Side-chain swaps in a minibinder against a VOC family protein

The target was a VOC family protein from Pseudomonadota.

Target sequence: MTYTLHHIGIPTDIPQAGERYAAKIGMYTADDLTGPVPIQWHRFEPASPLHPLLRTQPHVAYKVDNLAAAVVGHTVILGPYEPIDDYRVAVIENAGVPVELIETTLSDDELFGPGKNGPKSRVIPLRTSWASAARRRQRCARRAAPVPPGMSV

Starting binder sequence: GEEEESESGSSQFTRAIEAFLSFLEENYDSFSPRAQQALKRFREFYEQYKNGEISREELQKLADSALFSFFSQ

Structure prediction before any mutation:
């Protein structure tokens, strides 16, 4: 199982510049890439349906190779759910800490995060998974196996 | 002047990391020994970064390694 750090998420009540809005979960997100670790600031509507831990506590987010395997043995507090084809997310609780887990067959360059198509919002290149991806060859050789290109439709 | 410059780069990122570290540190006793060690390492690397002892890229690599250990157990 490969885990690659994606971001640290921090709840806030203060509107941030450049927020994108995810209406279905009542959440605003602003990316802060000025430091060495990617930060997402999350602001929540009072009616947000998200678990209280997610709305009140920091979390860490990882990309994983296999979401179903990654959640085994953990308490799942959100999802799994699939906001778009071939892009699945879940949040587990690990020792009181929310941990977001992301599985996608789409490249980070094709997607701009789970909050909808922010226009080329900054998907931070993941560090070690790129070595594995370098062997992907043409996207039609490997990742095409499942339902590869949402772009076919 | 100098006050603006000295604190500008750390304001929002520092607040985020301090909130994250403080949250984890409040739950310290709930973590496995491996996770406790990883948290201590991450705090040390972050303090070194604040003091200018390690670079931005160094913290990024070290934080990734430390947080992975924390998450895995």
């Amino acid at each position: 199982m490969t885990y690659t750090l994606h971001h640290i998420g921090i709840p806030t009540d203060i509107p941030q510049a450049g927020e994108r809005y995810a209406a279905k979960i009542g959440m605003y997100t602003a990316d802060d890439l000025t430091g060495p670790v990617p930060i997402q600031w999350h602001r929540f509507e009072p009616a947000s349906p998200l678990h209280p831990l997610l709305r009140t506590q920091p979390h860490v987010a990882y990309k994983v190779d296999n979401l179903a395997a990654a959640v085994v043995g953990h308490t799942v507090i959100l999802g799994p759910y699939e906001p778009i084809d071939d892009y699945r997310v879940a949040v587990i609780e690990n020792a009181g800490v929310p941990v977001e887990l992301i599985e996608t067959t789409l490249s980070d360059d094709e997607l701009f995060g789970p909050g909808k198509n922010g226009p080329k919002s900054r998907v931070i290149p993941l560090r070690t998974s790129w070595a594995s991806a370098a062997r992907r060859r043409q996207r039609c050789a490997r990742r095409a196996a499942p339902v590869p290109p949402g772009m076919s439709v | 002047g100098e006050e603006e410059e000295s604190e500008s780069g750390s304001s929002q990122f520092t607040r985020a990391i301090e909130a994250f570290l403080s949250f984890l540190e409040e739950n310290y006793d709930s973590f496995s020994p491996r996770a406790q060690q990883a948290l201590k390492r991450f705090r040390e690397f972050y303090e070194q970064y604040k003091n200018g002892e390690i670079s931005r890229e160094e913290l990024q690599k070290l934080a990734d390694s430390a947080l992975f250990s924390f998450f895995s157990q």

All structures and outcomes here were predicted by computer, and none was verified by experiment.

1. The starting design served as the reference for F13V and L24V. Binder F13 had rested against target G35, P36, V37 and I39, and binder L24 against target V97. Predicted binding was much weaker, and the variant was discarded. No reliable bound arrangement emerged. Both swaps shrank a hydrophobic contact and put a β-branched residue into the first helix, so either could have been responsible.

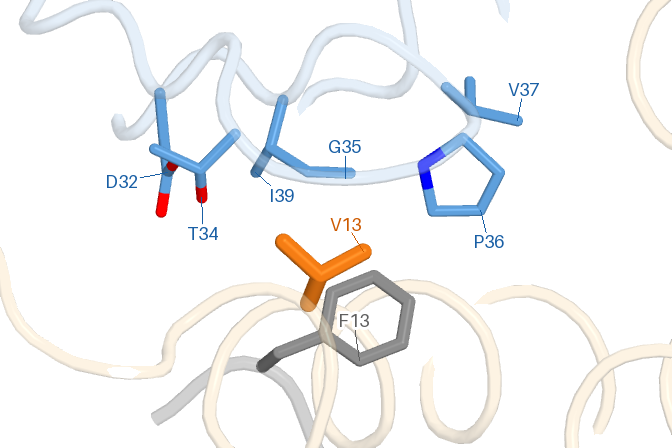
Binder F13V near target G35, P36, V37 and I39, with the old side chain gray, the new one orange and target residues blue. Throughout, dashed lines are the polar contacts of just the one model drawn; the text goes by what most predictions agree on, which may be fewer bonds.

2. This variant combined F13L, R56L, Q60F and D64S. Binder F13, R56 and Q60 had all touched target P36, with R56 also hydrogen-bonding to the backbone of target T34 and G35; binder D64 had grazed target L5. Predicted affinity decreased sharply, and the reference stayed. The variant could not be placed with confidence. Leucine cannot make arginine's side-chain hydrogen bonds, which was one plausible cost among several.

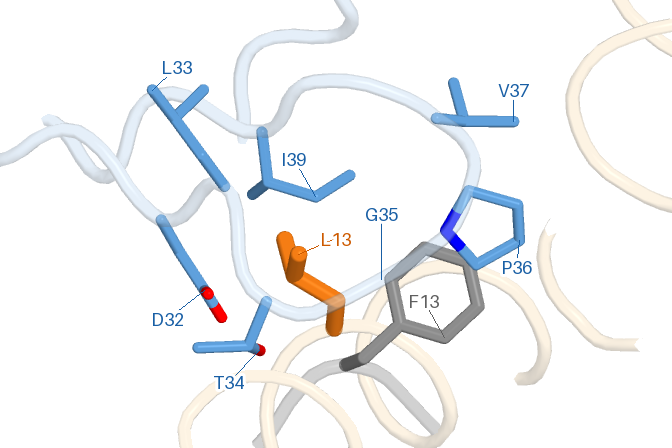
Binder F13L, overlaid on the earlier pose, beside the target stretch from D32 to I39.

3. A19I enlarged a residue in the binder's first helix that had only brushed target P58. Predicted binding was stronger, and this variant became the reference. The isoleucine reached target I10 and W41, although binder F20 lost contact with target P58. The larger hydrophobic side chain probably filled space that alanine had left open.

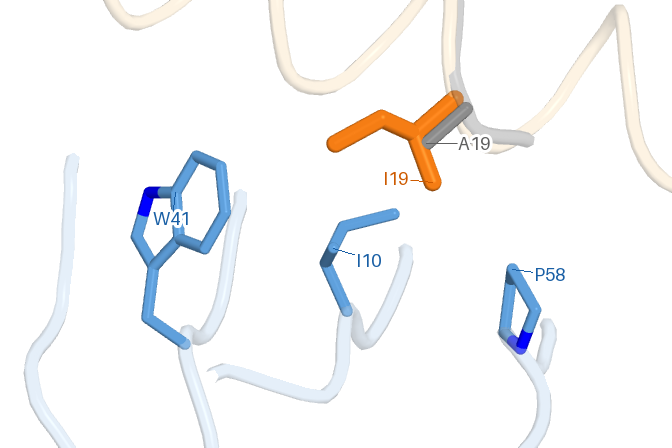
Binder A19I with target I10, W41 and P58.

4. Q12R was paired with S72T. Binder Q12 had hydrogen-bonded to target Q16 and leaned on target W41, while binder S72 had no lasting contact. Predicted affinity was essentially unchanged, and neither swap was kept. Arginine reproduced both of glutamine's contacts, and threonine found no partner.

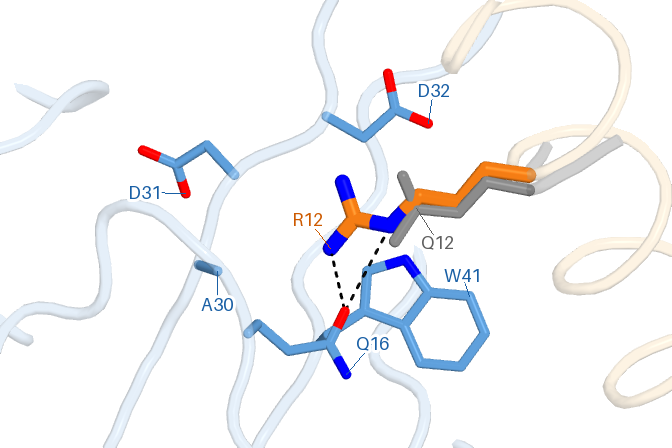
Binder Q12R near target Q16, D32 and W41.

5. S6Y, L59I, Q60Y and F68I came together. Binder S6 had been free of steady contacts, L59 and Q60 had touched target P36, and F68 had met target Y3 and formed a backbone hydrogen bond with target Y62. Predicted affinity increased greatly, and all four swaps entered the reference.

Binder Y60 now lay against target L5 and hydrogen-bonded to its backbone, while binder I68 added packing against target Y62. Binder I59 stayed on target P36, and binder Y6 remained unengaged. Elsewhere, binder F20 regained target P58, and a backbone hydrogen bond to target Y62 shifted from binder L67 to D64. The third helix may have seated better on the target's strands, but no swap could be credited alone.

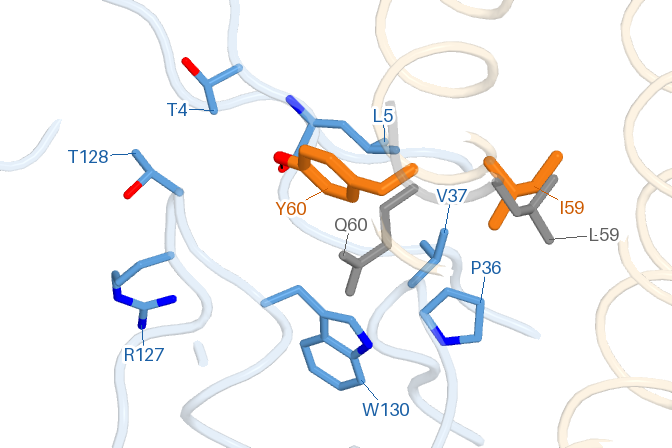
Binder Q60Y and L59I with target T4, L5, P36 and V37.

6. A16V and Y49E altered two binder contacts: A16 had nestled among target I10, I39 and W41, and Y49 had covered target P36. The variant was dropped because predicted binding was far weaker. It had no dependable pose. Valine may have crowded a tight site, or glutamate may have been a poor replacement for a ring lying on proline.

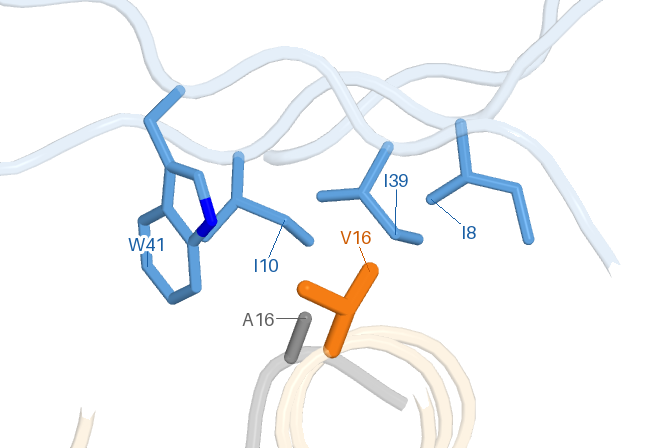
Binder A16V, overlaid on the earlier pose, among target I8, I10, I39 and W41.

7. The swaps were Q12Y, R15P, F20Y and R56Y. Binder Q12 had engaged target Q16 and W41, and binder R15 had skimmed target W41. Binder F20 had sat on target I8 and V60 as well as P58, and binder R56 had held the target's T34–P36 loop. Predicted affinity decreased steeply, leaving the reference in place. No convincing complex was obtained. Proline could have disrupted the first helix, though a hydroxyl in a hydrophobic site or the loss of R56's hydrogen bonds might also have mattered.

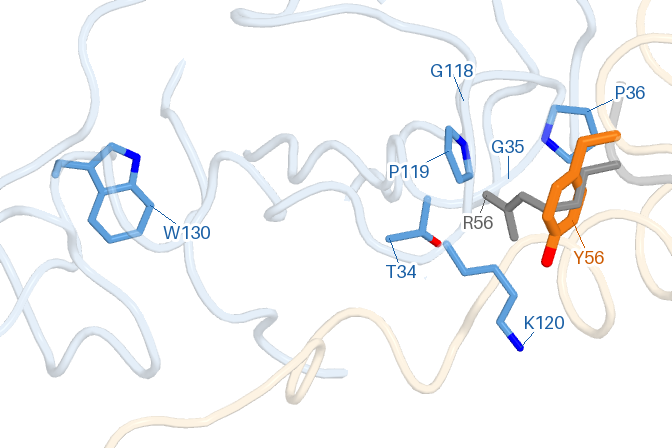
Binder R56Y beside target T34, G35 and P36.

8. I19F put a ring where the binder's isoleucine had touched target I10 and W41. Predicted binding was weaker, so isoleucine stayed. Phenylalanine kept target I10 but traded W41 for P11 and P58, suggesting that it was too bulky to sit in the same space.

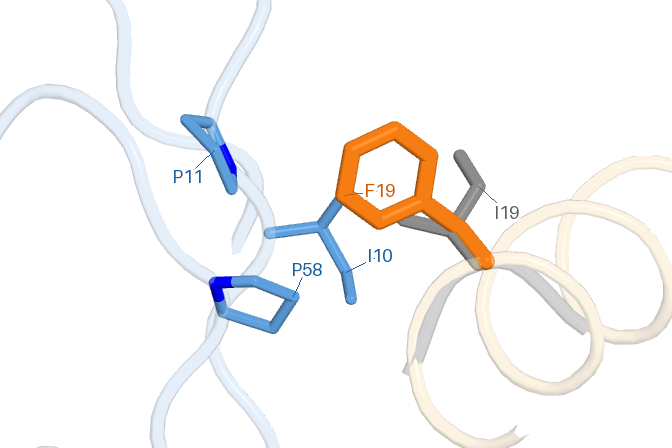
Binder I19F near target I10, P11 and P58, with the old binder overlaid on the new pose.

9. I59F was combined with S72T. Binder I59 had contacted target P36, and binder S72 had lacked a steady partner. Predicted affinity increased, and both swaps were carried forward. Binder F59 spanned target P36 and V37, while binder T72 reached target Y3. Broader coverage of the hydrophobic loop was a plausible reason, but the threonine, idle in variant 4, could also have helped here.

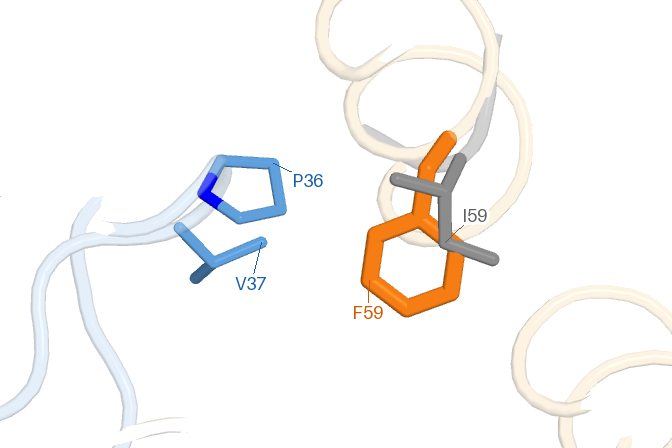
Binder I59F with target P36 and V37.

10. S10P changed a binder loop residue that had lightly touched target D32 and T34. Predicted binding was about as strong as before, and serine was retained. Proline made no steady contact, so those glancing interactions probably contributed little.

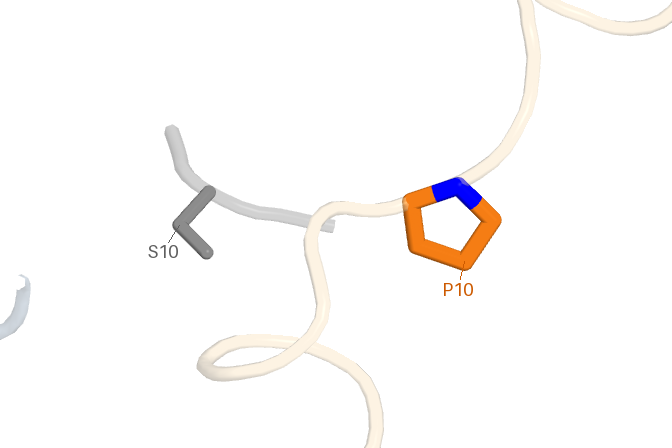
Binder S10P, with the old binder overlaid on the new pose and no target residue close enough to draw.

11. L67E and F70I both lay in the binder's third helix. L67 had pressed against target V60 and Y62, and F70 had made a backbone hydrogen bond with target N94. A large decrease in predicted affinity ruled the variant out. Binder E67 touched target L5 and hydrogen-bonded to target Y62, but left target V60; binder I70 hardly reached target N94. Binder D64 also lost its bond to target Y62, and binder F71 changed partners. The new hydrogen bonds may not have repaid the cost of placing a charge on a hydrophobic surface, although F70I was not tested separately.

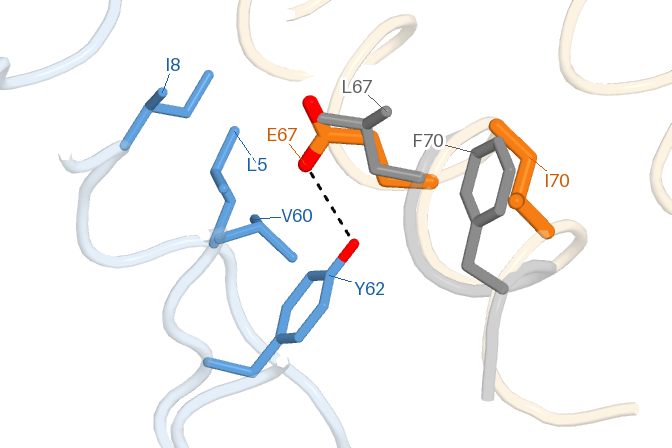
Binder L67E and F70I, with target L5, I8, V60 and Y62.

12. L24I reshaped the binder side chain resting on target V97. Predicted binding was weaker, and leucine remained. Isoleucine still touched target V97, so the contacts did not explain the loss. Its β-branch may have suited the helix less well, which would also fit variant 1.

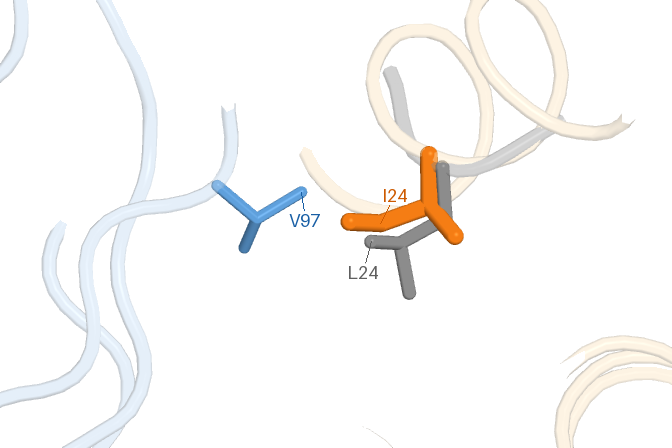
Binder L24I beside target V97.

13. I19V trimmed the binder residue touching target I10 and W41. Predicted affinity hardly moved, and the reference was kept. Valine touched only target I10, implying that reaching W41 from this position was dispensable.

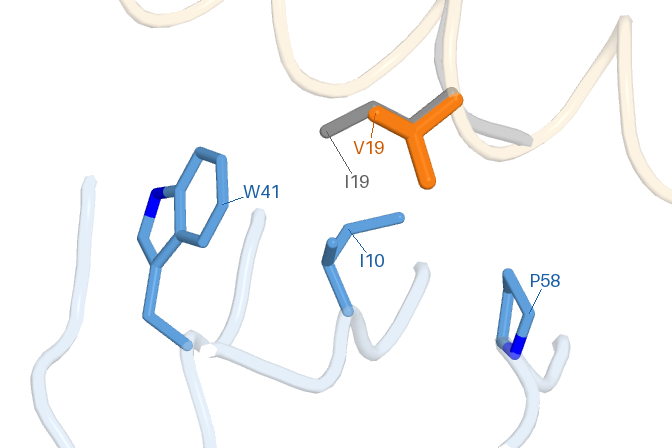
Binder I19V with target I10, W41 and P58.

14. This variant carried I19S, Y49F, Y60F and F71Y. Binder I19 had touched target I10 and W41, binder Y49 target P36, and binder Y60 target L5. Binder F71 had lain among target Y3, Y62, V99 and L101, with a backbone hydrogen bond to target H74. Predicted binding stayed level, and no swap was adopted.

Binder S19 made only faint contact, and F49 stayed on target P36. Binder F60 lost the hydrogen bond to target L5 but added packing on V37. Binder Y71 left target Y62, reached target H74 and I92, and hydrogen-bonded to the backbone of target A70. Gains and losses may have cancelled.

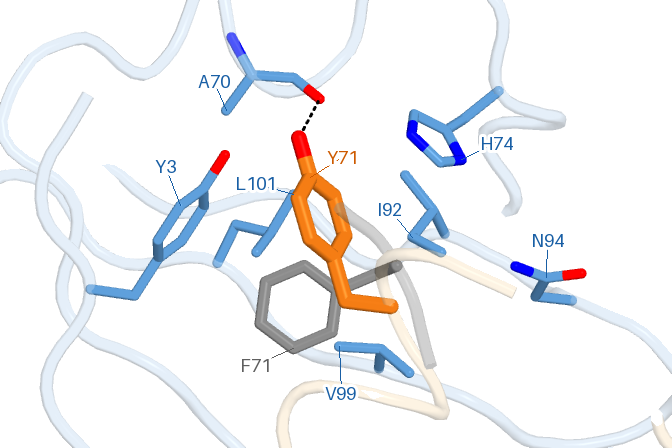
Binder F71Y among target Y3, A70, H74, I92, V99 and L101.

15. R15E, F59L, D64L and L67N were introduced together. Binder R15 had no steady contact, and F59 had covered target P36 and V37. Binder D64 had touched target L5 and bonded through the backbone to target Y62, while binder L67 had rested on target V60 and Y62. Predicted binding was much weaker, and the variant was set aside. Binder E15 reached target W41, but binder L59 scarcely met target P36, binder L64 lost the hydrogen bond, and binder N67 disengaged. As in variant 11, a polar residue at binder position 67 accompanied a large loss, suggesting a need for hydrophobic packing there.

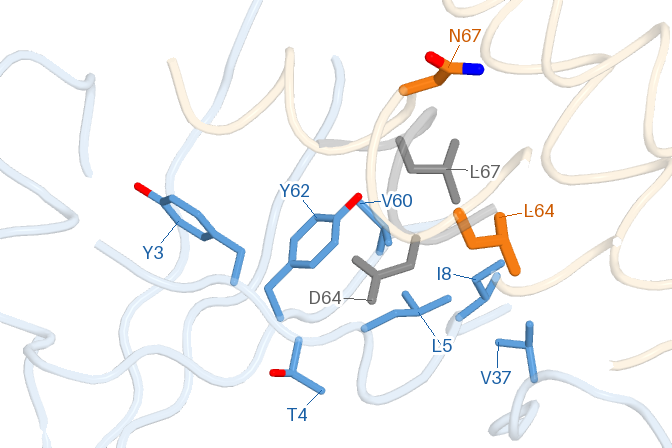
Binder D64L and L67N near target L5, V60 and Y62.

16. F20M replaced the binder ring that had contacted target I8, P58 and V60. There was no appreciable change in predicted affinity, and phenylalanine stayed. Methionine lay against target P58 and H59, so a flexible hydrophobic chain apparently sufficed.

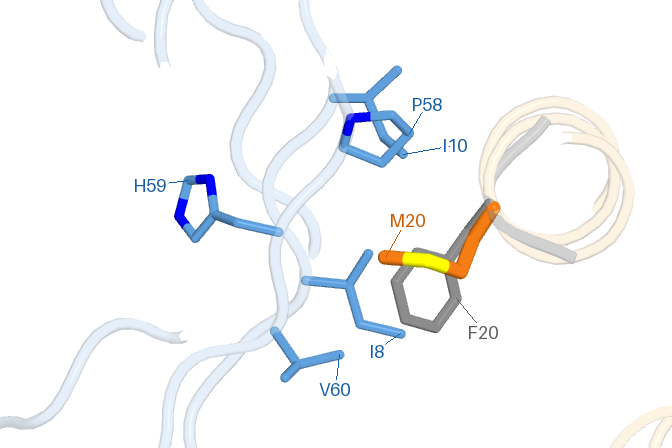
Binder F20M with target I8, P58, H59 and V60.

17. Q12R was tested alone, at the binder position that had engaged target Q16 and W41. Predicted binding was comparable, and glutamine was retained. Arginine again kept both contacts, and its charge seemed to add nothing.

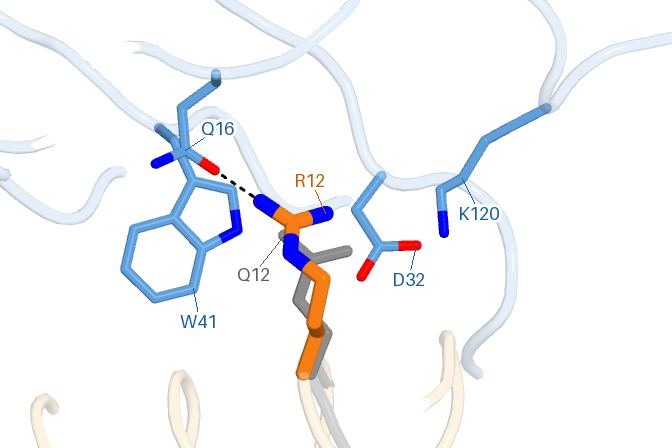
Binder Q12R near target Q16, D32, W41 and K120.

The best design was variant 9, with a confidently modelled interface and much stronger predicted binding than the start. Its net swaps were S6Y, A19I, L59F, Q60Y, F68I and S72T.

Final binder sequence: GEEEEYESGSSQFTRAIEIFLSFLEENYDSFSPRAQQALKRFREFYEQYKNGEISREEFYKLADSALISFFTQ

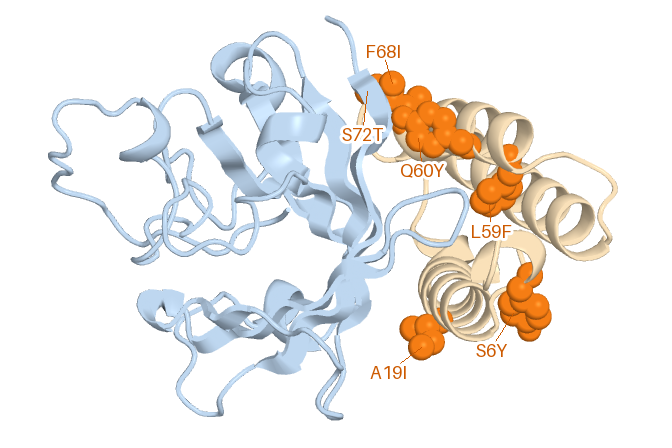
The final complex, with the target pale blue, the binder pale orange and side chains that differ from the start as orange spheres.

The predictions favored broad hydrophobic coverage of the target's strands and adjoining loops. On the binder's first helix, that meant small A16 and a medium aliphatic residue at 19 against target I10, phenylalanine or methionine at 20 against target P58, and leucine at 24 against target V97. Binder F23 and F31 also covered target V97 but were never varied. Glutamine and arginine served equally at binder position 12.

Around target P36, the favored design placed rings at binder positions 13, 49 and 59, with R56 hydrogen-bonding to the loop backbone. Binder Y60, L67, I68 and F71 covered the surface formed by target Y3, L5, V60, Y62 and V99, supported by backbone hydrogen bonds.

The predictions disfavored phenylalanine at binder position 19 and isoleucine at 24. Shrinking binder F13, enlarging A16, replacing R56, making position 67 polar and putting proline in the first helix also looked risky, though each was seen only alongside other swaps.